# Fitting a minibinder to a KTSC domain

How can a helix settle against a surface that mixes aromatic rings with positively charged arginines? Rings offer nonpolar contact, while arginines and tyrosine hydroxyls need polar partners or water. This is the problem posed by our target, a KTSC domain-containing protein from Terriglobia.

Target sequence: MKWLTLESRMLSAAAYDDSKRILYLRFRNTGHVYRYFDFPAADHQAFLSAQSRGRFFRYYIRDHFRYERMANLHAA

Starting binder, 77 residues: GSLSSSEEERIAERAFLRSARRFLRTVRRKARKYAPDDPEAKRTIRNYVRAVENKDEDAAVAYHQDLNYLLGKAEAQ

A model of the two together, with the target as the first chain:
């Protein structure tokens, strides 16, 4: 699993574990990392291709997947 | 009918503000009930309010996620 640095104002990095289907997102303003479970690979590809990753997060990720904040992780 | 790009932006901004006001009412109620003395929750609410006031949607989304986490955790205890 590799972390991609993003140029988004909202998200500084993302990673996807396709064997476990877990999306990891790091938020730029807070530095917090969240992981989203049962995240389909197709949705991961759509997220990467979205014109606005912030809107994609709001409409398709937030409130649609179980998640967990990862404790004390910085730039994992 | 057909909408201009400028009109679409104004509609989206109003929807964002309505959604933010609704979320904030819920968040303040939950914070008082479940996390009344949590300094992170208090700070995050202030940061969310500032982000919304500044129309900084990206920052607001980040704080919204934090509030969902903090208050969901507090409510579950």
């Amino acid at each position: 699993m590799k972390w991609l640095t993003l140029e988004s104002r909202m998200l500084s990095a993302a990673a996807y574990d396709d064997s476990k289907r877990i999306l990891y997102l790091r938020f730029r303003n807070t530095g917090h990392v969240y992981r989203y479970f049962d995240f389909p690979a197709a949705d991961h590809q759509a997220f990467l291709s979205a014109q606005s990753r912030g809107r994609f997060f709001r409409y398709y990720i937030r409130d649609h997947f179980r998640y967990e904040r990862m404790a004390n992780l910085h730039a994992a | 009918g057909s909408l201009s790009s400028s009109e679409e932006e104004r509609i989206a901004e109003r929807a964002f503000l309505r959604s933010a006001r609704r979320f904030l009412r819920t968040v303040r109620r939950k914070a008082r009930k479940y996390a009344p003395d949590d300094p992170e929750a208090k700070r995050t609410i202030r940061n969310y309010v500032r982000a919304v006031e500044n129309k900084d949607e990206d920052a607001a989304v980040a704080y919204h996620q934090d509030l969902n986490y903090l208050l969901g955790k507090a409510e579950a205890q």

The binder meets the target mainly through helix 3, with helix 2 contributing E40. All structures and binding effects here are a model's plausible estimates, not measurements. Each design changes the binder and is compared with the baseline, the best design so far.

## Design 1

Is binding better after N47→D/N68→S?

Prediction: Better, yes. Binder N68, in helix 3, only grazes target R62, D63 and Y67, whereas S68 makes a backbone hydrogen bond to target Y67. Binder Q65 also gains contact with that ring and a hydrogen bond to target Y36, suggesting a closer fit. Position 47, in helix 2, has no steady target contact either way. Both changes enter the baseline.

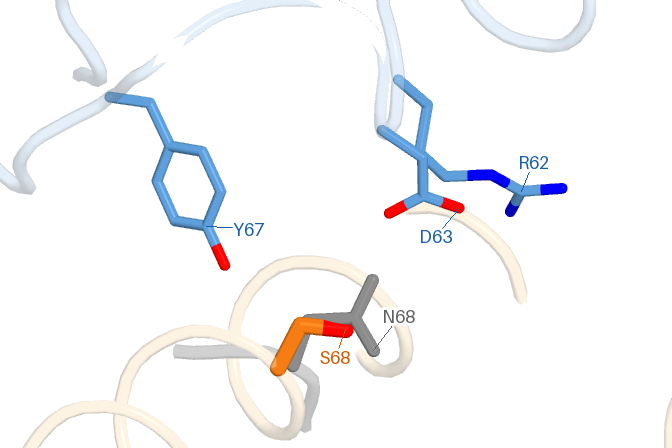
N68→S beside target R62, D63 and Y67, with the old side chain gray, the new one orange and target residues blue. Each close-up shows one of several predicted models, with close polar atoms joined by dashes; the text counts only contacts that most of the models share.

## Design 2

How does D58→S/A62→F alter the interaction?

Prediction: It is greatly diminished. In helix 3, S58 keeps little of the aspartate's contact with target R9 and M10. F62 reaches beyond target F27 to N29 and T30, while binder Y63 loses T30. The ring may crowd this loop, though either change could be responsible. The baseline stays.

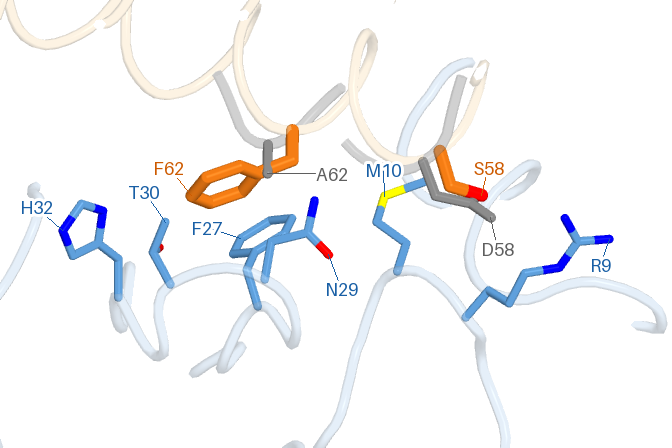
A62→F and D58→S with target R9, M10, F27, N29 and T30.

## Design 3

What does D58→L/A59→S do to affinity?

Prediction: It reduces it. Leucine rests against target R9 and M10 as aspartate does, and S59 turns a glancing contact with target N29 into a hydrogen bond. The contacts do not explain the decline. Neither change is kept.

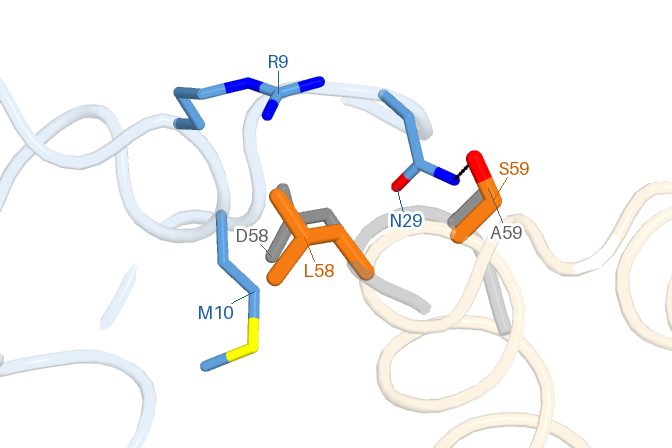
D58→L and A59→S near target R9, M10 and N29.

## Design 4

Does F16→L/Q65→F improve binding?

Prediction: No, it is far worse, and the model cannot place the binder reliably. In the baseline, Q65 lies among target F27, Y34 and Y67 and hydrogen-bonds to Y36. Phenylalanine may seem a natural neighbor for those rings, but it is bulkier and lacks the amide needed for that bond. F16, in helix 1, has no steady target contact, though changing it could affect the fold. The baseline stays.

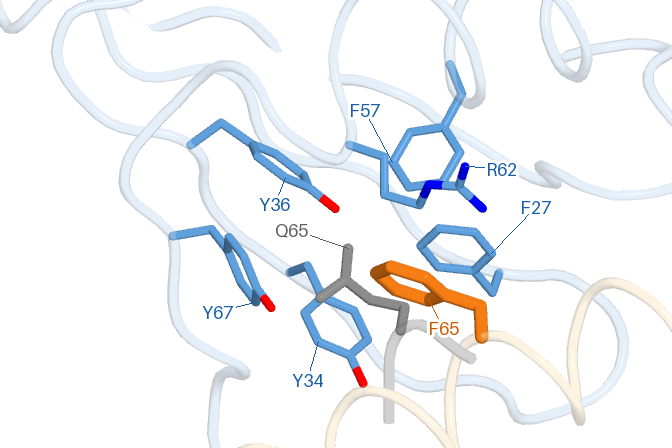
Q65→F among target F27, Y34, Y36 and Y67.

## Design 5

How does the interaction respond to V61→Y/A62→M?

Prediction: It is diminished. Binder V61 touches target M10, F57 and R58; tyrosine gives up F57 and adds a hydrogen bond to R58. M62 spreads from target F27 to M10, R28 and N29, while binder Q65 trades target Y67 for F57. The added bulk may shift helix 3 out of place. Both changes are dropped.

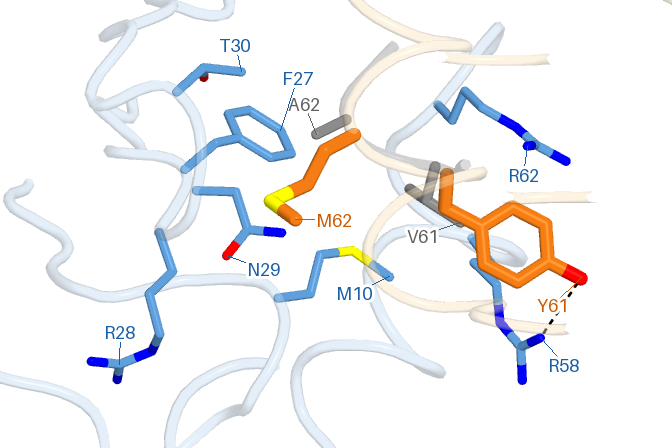
V61→Y and A62→M with target M10, F27, N29 and R58.

## Design 6

What happens to affinity with S68→W/Y69→W?

Prediction: It falls. W68 only brushes target D63 and Y67, and the backbone hydrogen bond to Y67 disappears. W69 keeps the tyrosine's contacts with target Y34, Y67 and R69 and adds E68. The larger rings may sit less comfortably against these strands. The baseline holds.

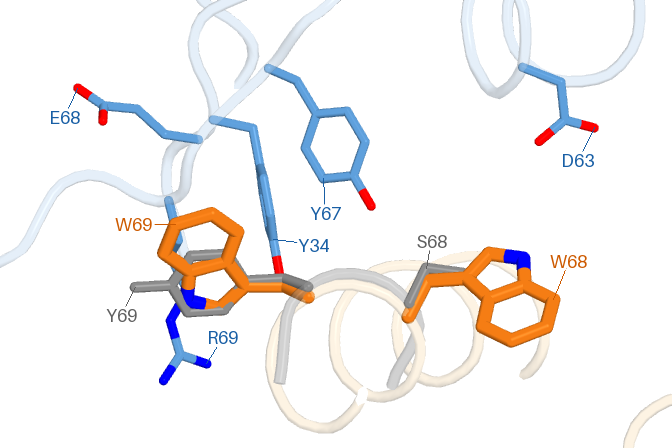
Y69→W and S68→W near target Y34, Y67, E68 and R69.

## Design 7

Is binding better after T44→S/D58→S?

Prediction: Yes, better. S58 retains contact with target R9 and M10, and neighboring binder A59 gains a backbone hydrogen bond to target N29. A small neutral residue may let the helix settle against these loops. Position 44, in helix 2, makes no steady target contact but could still contribute. Since D58→S also appears in design 2, A62→F becomes the likelier cause of that decline. Both serines join the baseline.

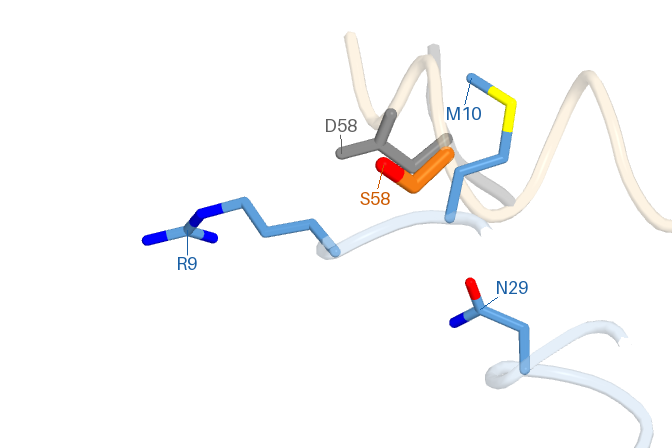
D58→S beside target R9, M10 and N29.

## Design 8

How does Q65→N/D66→A affect the interaction?

Prediction: It is sharply diminished, with no dependable bound arrangement. Asparagine keeps the amide of Q65 but shortens its reach toward target Y36. Alanine removes the carboxylate through which binder D66 hydrogen-bonds to target H32 and Y34 and forms a salt bridge with R69. Either loss could matter. The baseline stays.

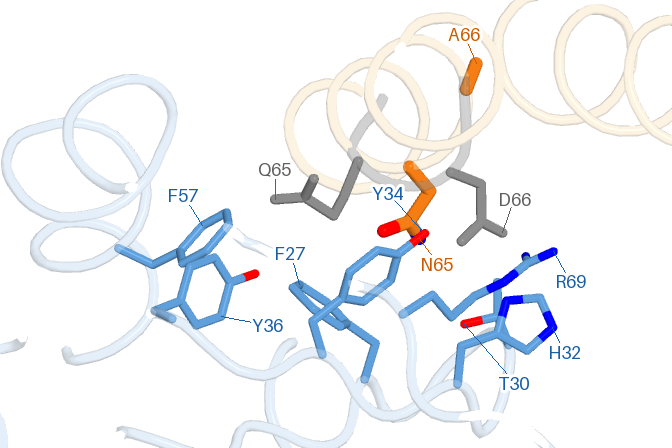
Q65→N and D66→A laid onto the baseline's pose, with target H32, Y34, Y36 and R69.

## Design 9

What does S58→D/Q65→W do to affinity?

Prediction: It reduces it greatly, leaving the binder's placement uncertain. Aspartate returns beside target R9 and M10, where earlier baselines accommodate it. Suspicion therefore falls mainly on tryptophan, which is probably too large for the space Q65 occupies among the target's rings. Neither change is kept.

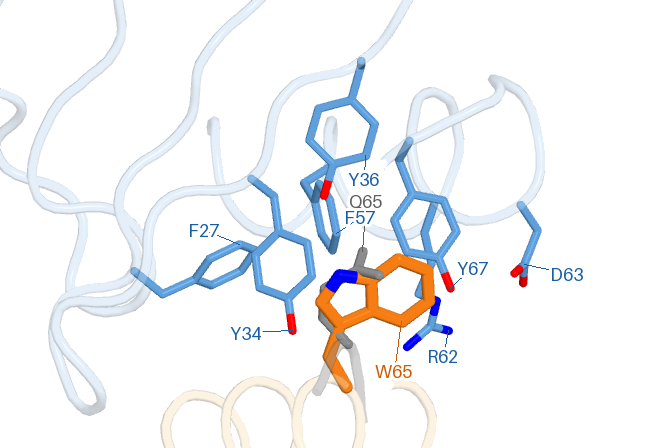
Q65→W among target F27, Y34, Y36 and Y67.

## Design 10

Is binding any better with A59→M/Y69→F?

Prediction: No, it is far worse. M59 still touches target N29 but loses the backbone hydrogen bond, and binder S58 loses target R9. F69, lacking the tyrosine hydroxyl, keeps target Y34 and R69 but loses Y67. The helix appears to loosen at both ends of the interface, so neither change can be singled out. The baseline stands.

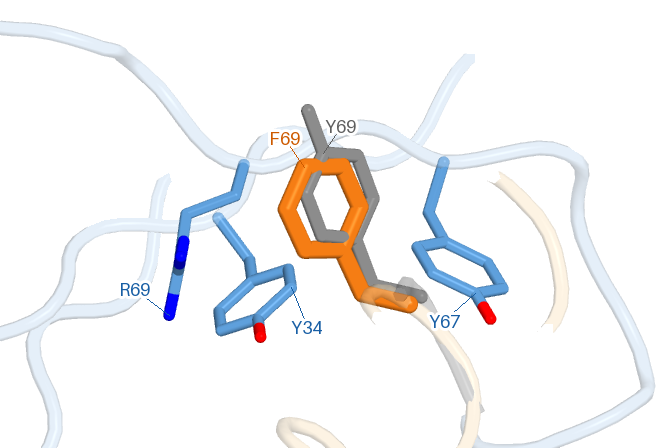
Y69→F beside target Y34, Y67 and R69.

## Design 11

How does S68→N/Y69→N alter the interaction?

Prediction: It is greatly diminished. Both asparagines make backbone hydrogen bonds to target Y67, which S68 only grazes in this baseline. However, position 69 loses target R69, binder E40 loses its salt bridge to that arginine, and binder Q65 loses target Y36 and Y67. The tyrosine ring may help organize this whole patch. Both changes are dropped.

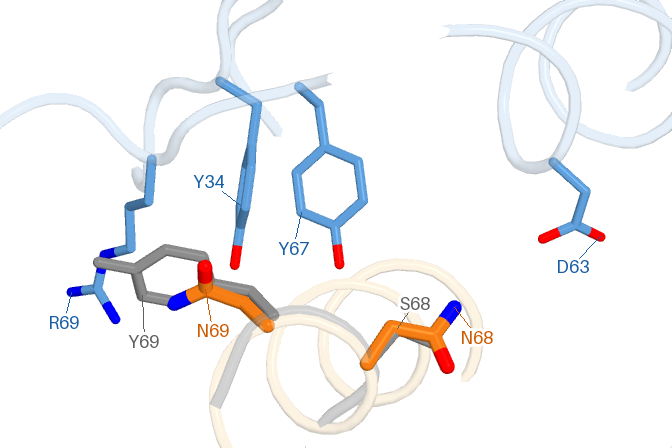
Y69→N and S68→N with target Y34, Y67 and R69.

## Design 12

What is the effect of S58→A/H64→Q on affinity?

Prediction: It leaves it about the same. Alanine meets target R9 and M10 as serine does. Q64 gives up the histidine's hydrogen bond to target R62 and makes only light contact. Unless the changes offset each other, neither that bond nor the serine hydroxyl seems essential. The baseline is retained.

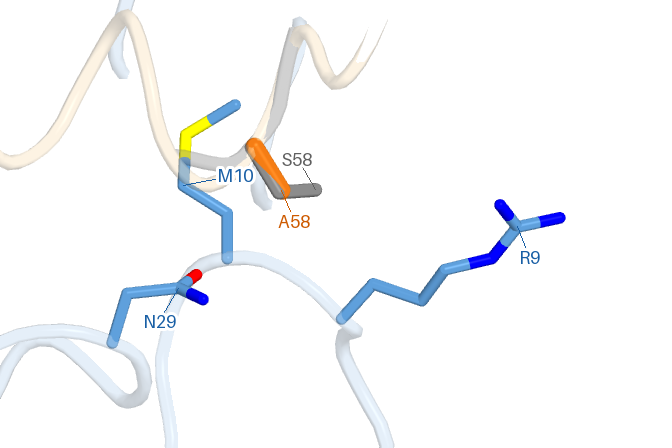
S58→A near target R9, M10 and N29.

## Design 13

Is binding better after V61→G/L71→V?

Prediction: Better, yes. Glycine gives up valine's close contact with target M10, F57 and R58, merely skimming M10 and F27, and binder A59 loses target N29. Position 71, late in helix 3, has no steady target contact before or after. The contacts do not explain the gain, although removing a side chain might let the helix sit closer. Both changes enter the baseline.

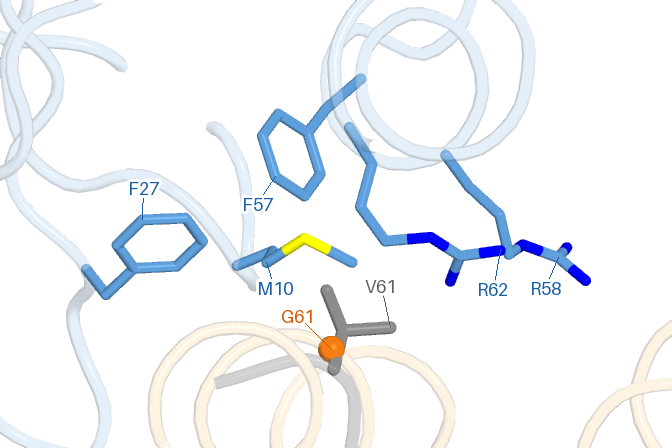
V61→G with target M10, F27, F57 and R58.

## Design 14

How does F16→M/S58→E change the interaction?

Prediction: It is diminished. E58 keeps target R9 and M10 and adds a hydrogen bond to the M10 backbone. A longer, charged side chain may be costly to confine here. Alternatively, M16, which like F16 has no steady target contact, may support the fold less well. The baseline stays.

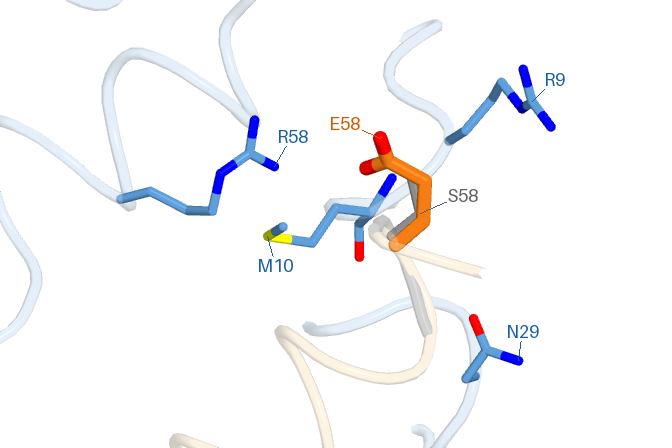
S58→E beside target R9 and M10.

## Design 15

What does E9→I/L70→K do to affinity?

Prediction: It reduces it greatly. Binder L70 is just within reach of target R69, and lysine puts a like charge beside that arginine. Binder D66 also loses close packing with target H32. Repulsion is a plausible cause, though position 9, in helix 1 and without steady target contact, could act indirectly. Neither change is kept.

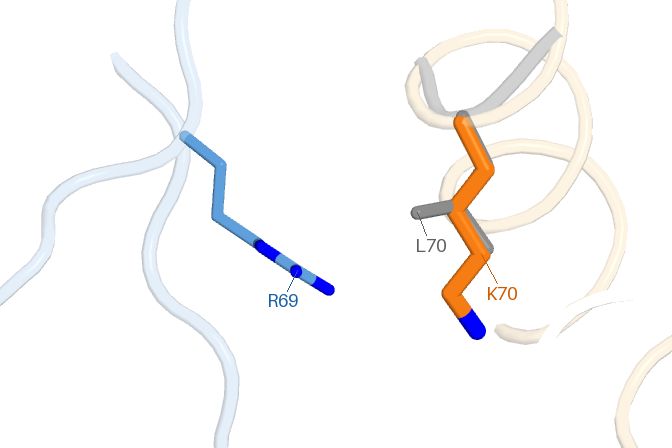
L70→K next to target R69.

## Design 16

Does binding improve with S58→D/H64→D?

Prediction: No, it is far worse. D58 keeps target R9 and M10, D64 replaces a hydrogen bond to target R62 with a salt bridge, and binder Q65 gains a hydrogen bond to target Y67. These contacts do not account for the decline. Aspartate's poor helix-forming tendency and the cost of stripping water from it may contribute. The baseline holds.

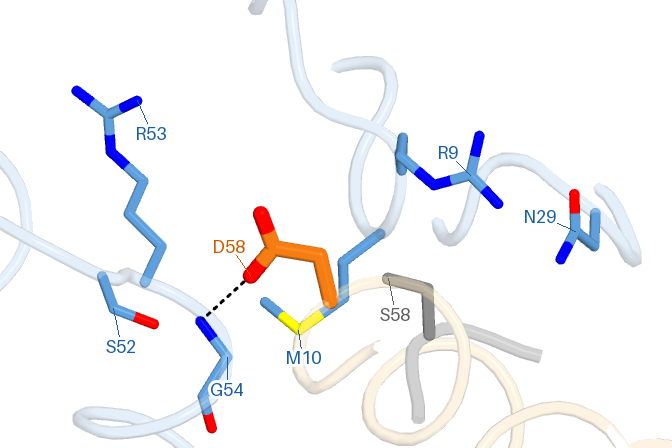
S58→D near target R9, M10 and N29.

## Design 17

How does E57→R/Q65→S alter the interaction?

Prediction: It is diminished. At binder position 57, a salt bridge with target R58 becomes a close pairing of positive charges. S65 keeps target F27 and Y34, making a backbone hydrogen bond to the latter, but no longer reaches Y36, F57 or Y67. Binder Y69 also loses a backbone hydrogen bond to target Y67. Repulsion and shorter reach may both count. The baseline stays.

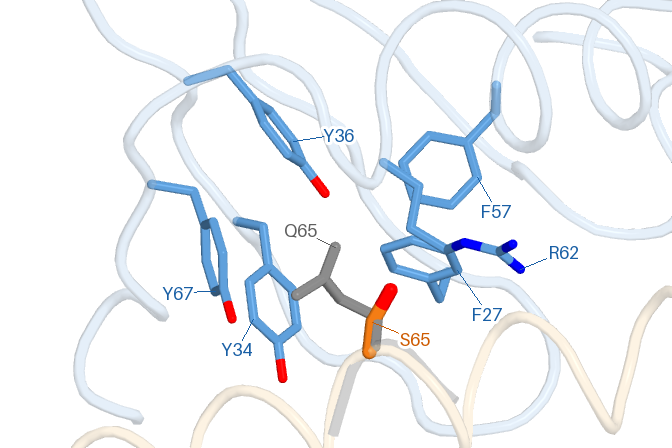
Q65→S among target F27, Y34, Y36, F57 and Y67.

## Design 18

What happens to affinity after Q65→R/D66→N?

Prediction: It falls steeply, and no reliable complex emerges. Arginine puts a long, charged side chain where glutamine fits among the target's rings. Asparagine preserves the shape of D66 but removes the charge that pairs with target R69. Either could unseat the helix, and both are dropped.

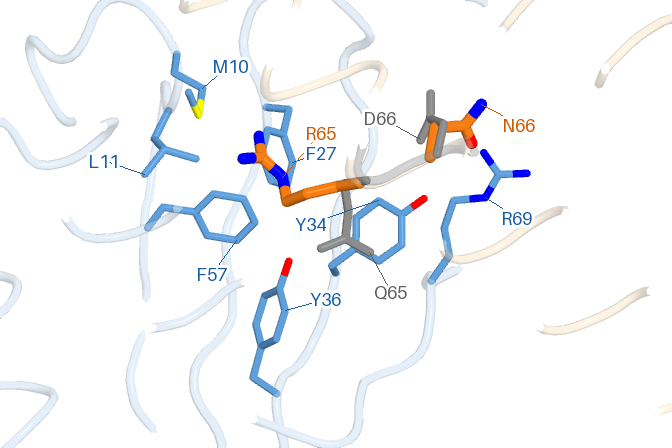
Q65→R and D66→N laid onto the baseline's pose, with target F27, Y34, Y36 and R69.

## Design 19

Is binding better after A15→V/E40→N?

Prediction: No, it is worse. Shorter and neutral, N40 loses the glutamate's salt bridge with target R69, and binder D66 packs less closely with target H32. The missing charge pair is the likelier cause, since position 15, in helix 1, has no steady target contact either way. The baseline stays.

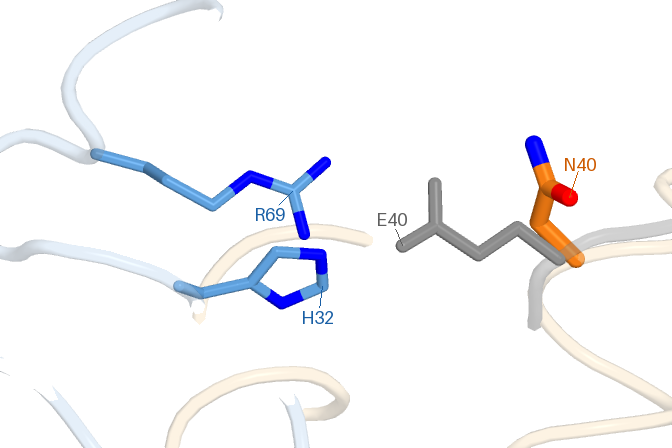
E40→N with target H32 and R69.

## What this target wants

The best design overall is design 13, which carries T44→S/N47→D/D58→S/V61→G/N68→S/L71→V and is predicted to bind far better than the start, with a confidently modelled interface.

Final sequence: GSLSSSEEERIAERAFLRSARRFLRTVRRKARKYAPDDPEAKRSIRDYVRAVENKDESAAGAYHQDLSYLVGKAEAQ

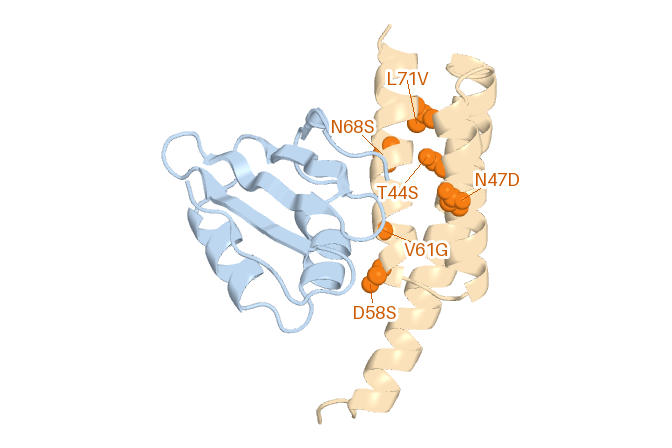
The whole final complex, with the target pale blue, the binder pale orange and side chains that differ from the start shown as orange spheres.

Because the changes come in pairs, individual preferences are inferences. At the center, the predictions favor binder Q65, which lies among target F27, Y34, F57 and Y67 and hydrogen-bonds to Y36. Every design replacing it fares worse. They also favor D66, paired with target H32, Y34 and R69, and Y69, resting against target Y34, Y67 and R69.

Around this core, the predictions favor acids at binder positions 40 and 57, facing target R69 and R58. They lean toward small residues where the helix passes close to the target: serine or alanine at 58, glycine at 61, alanine at 62 and serine at 68. Binder Y63 touches target T30 but is untested, and H64, beside target R62, appears to tolerate glutamine.

The predictions discourage bulk at binder positions 61, 62 and 68, positive charge at 57 and 70, and loss of the acid at 66. An added hydrogen bond or salt bridge is not enough on its own: the favored helix seems to be one that leaves room for Q65, D66 and Y69 to meet the target's strands together.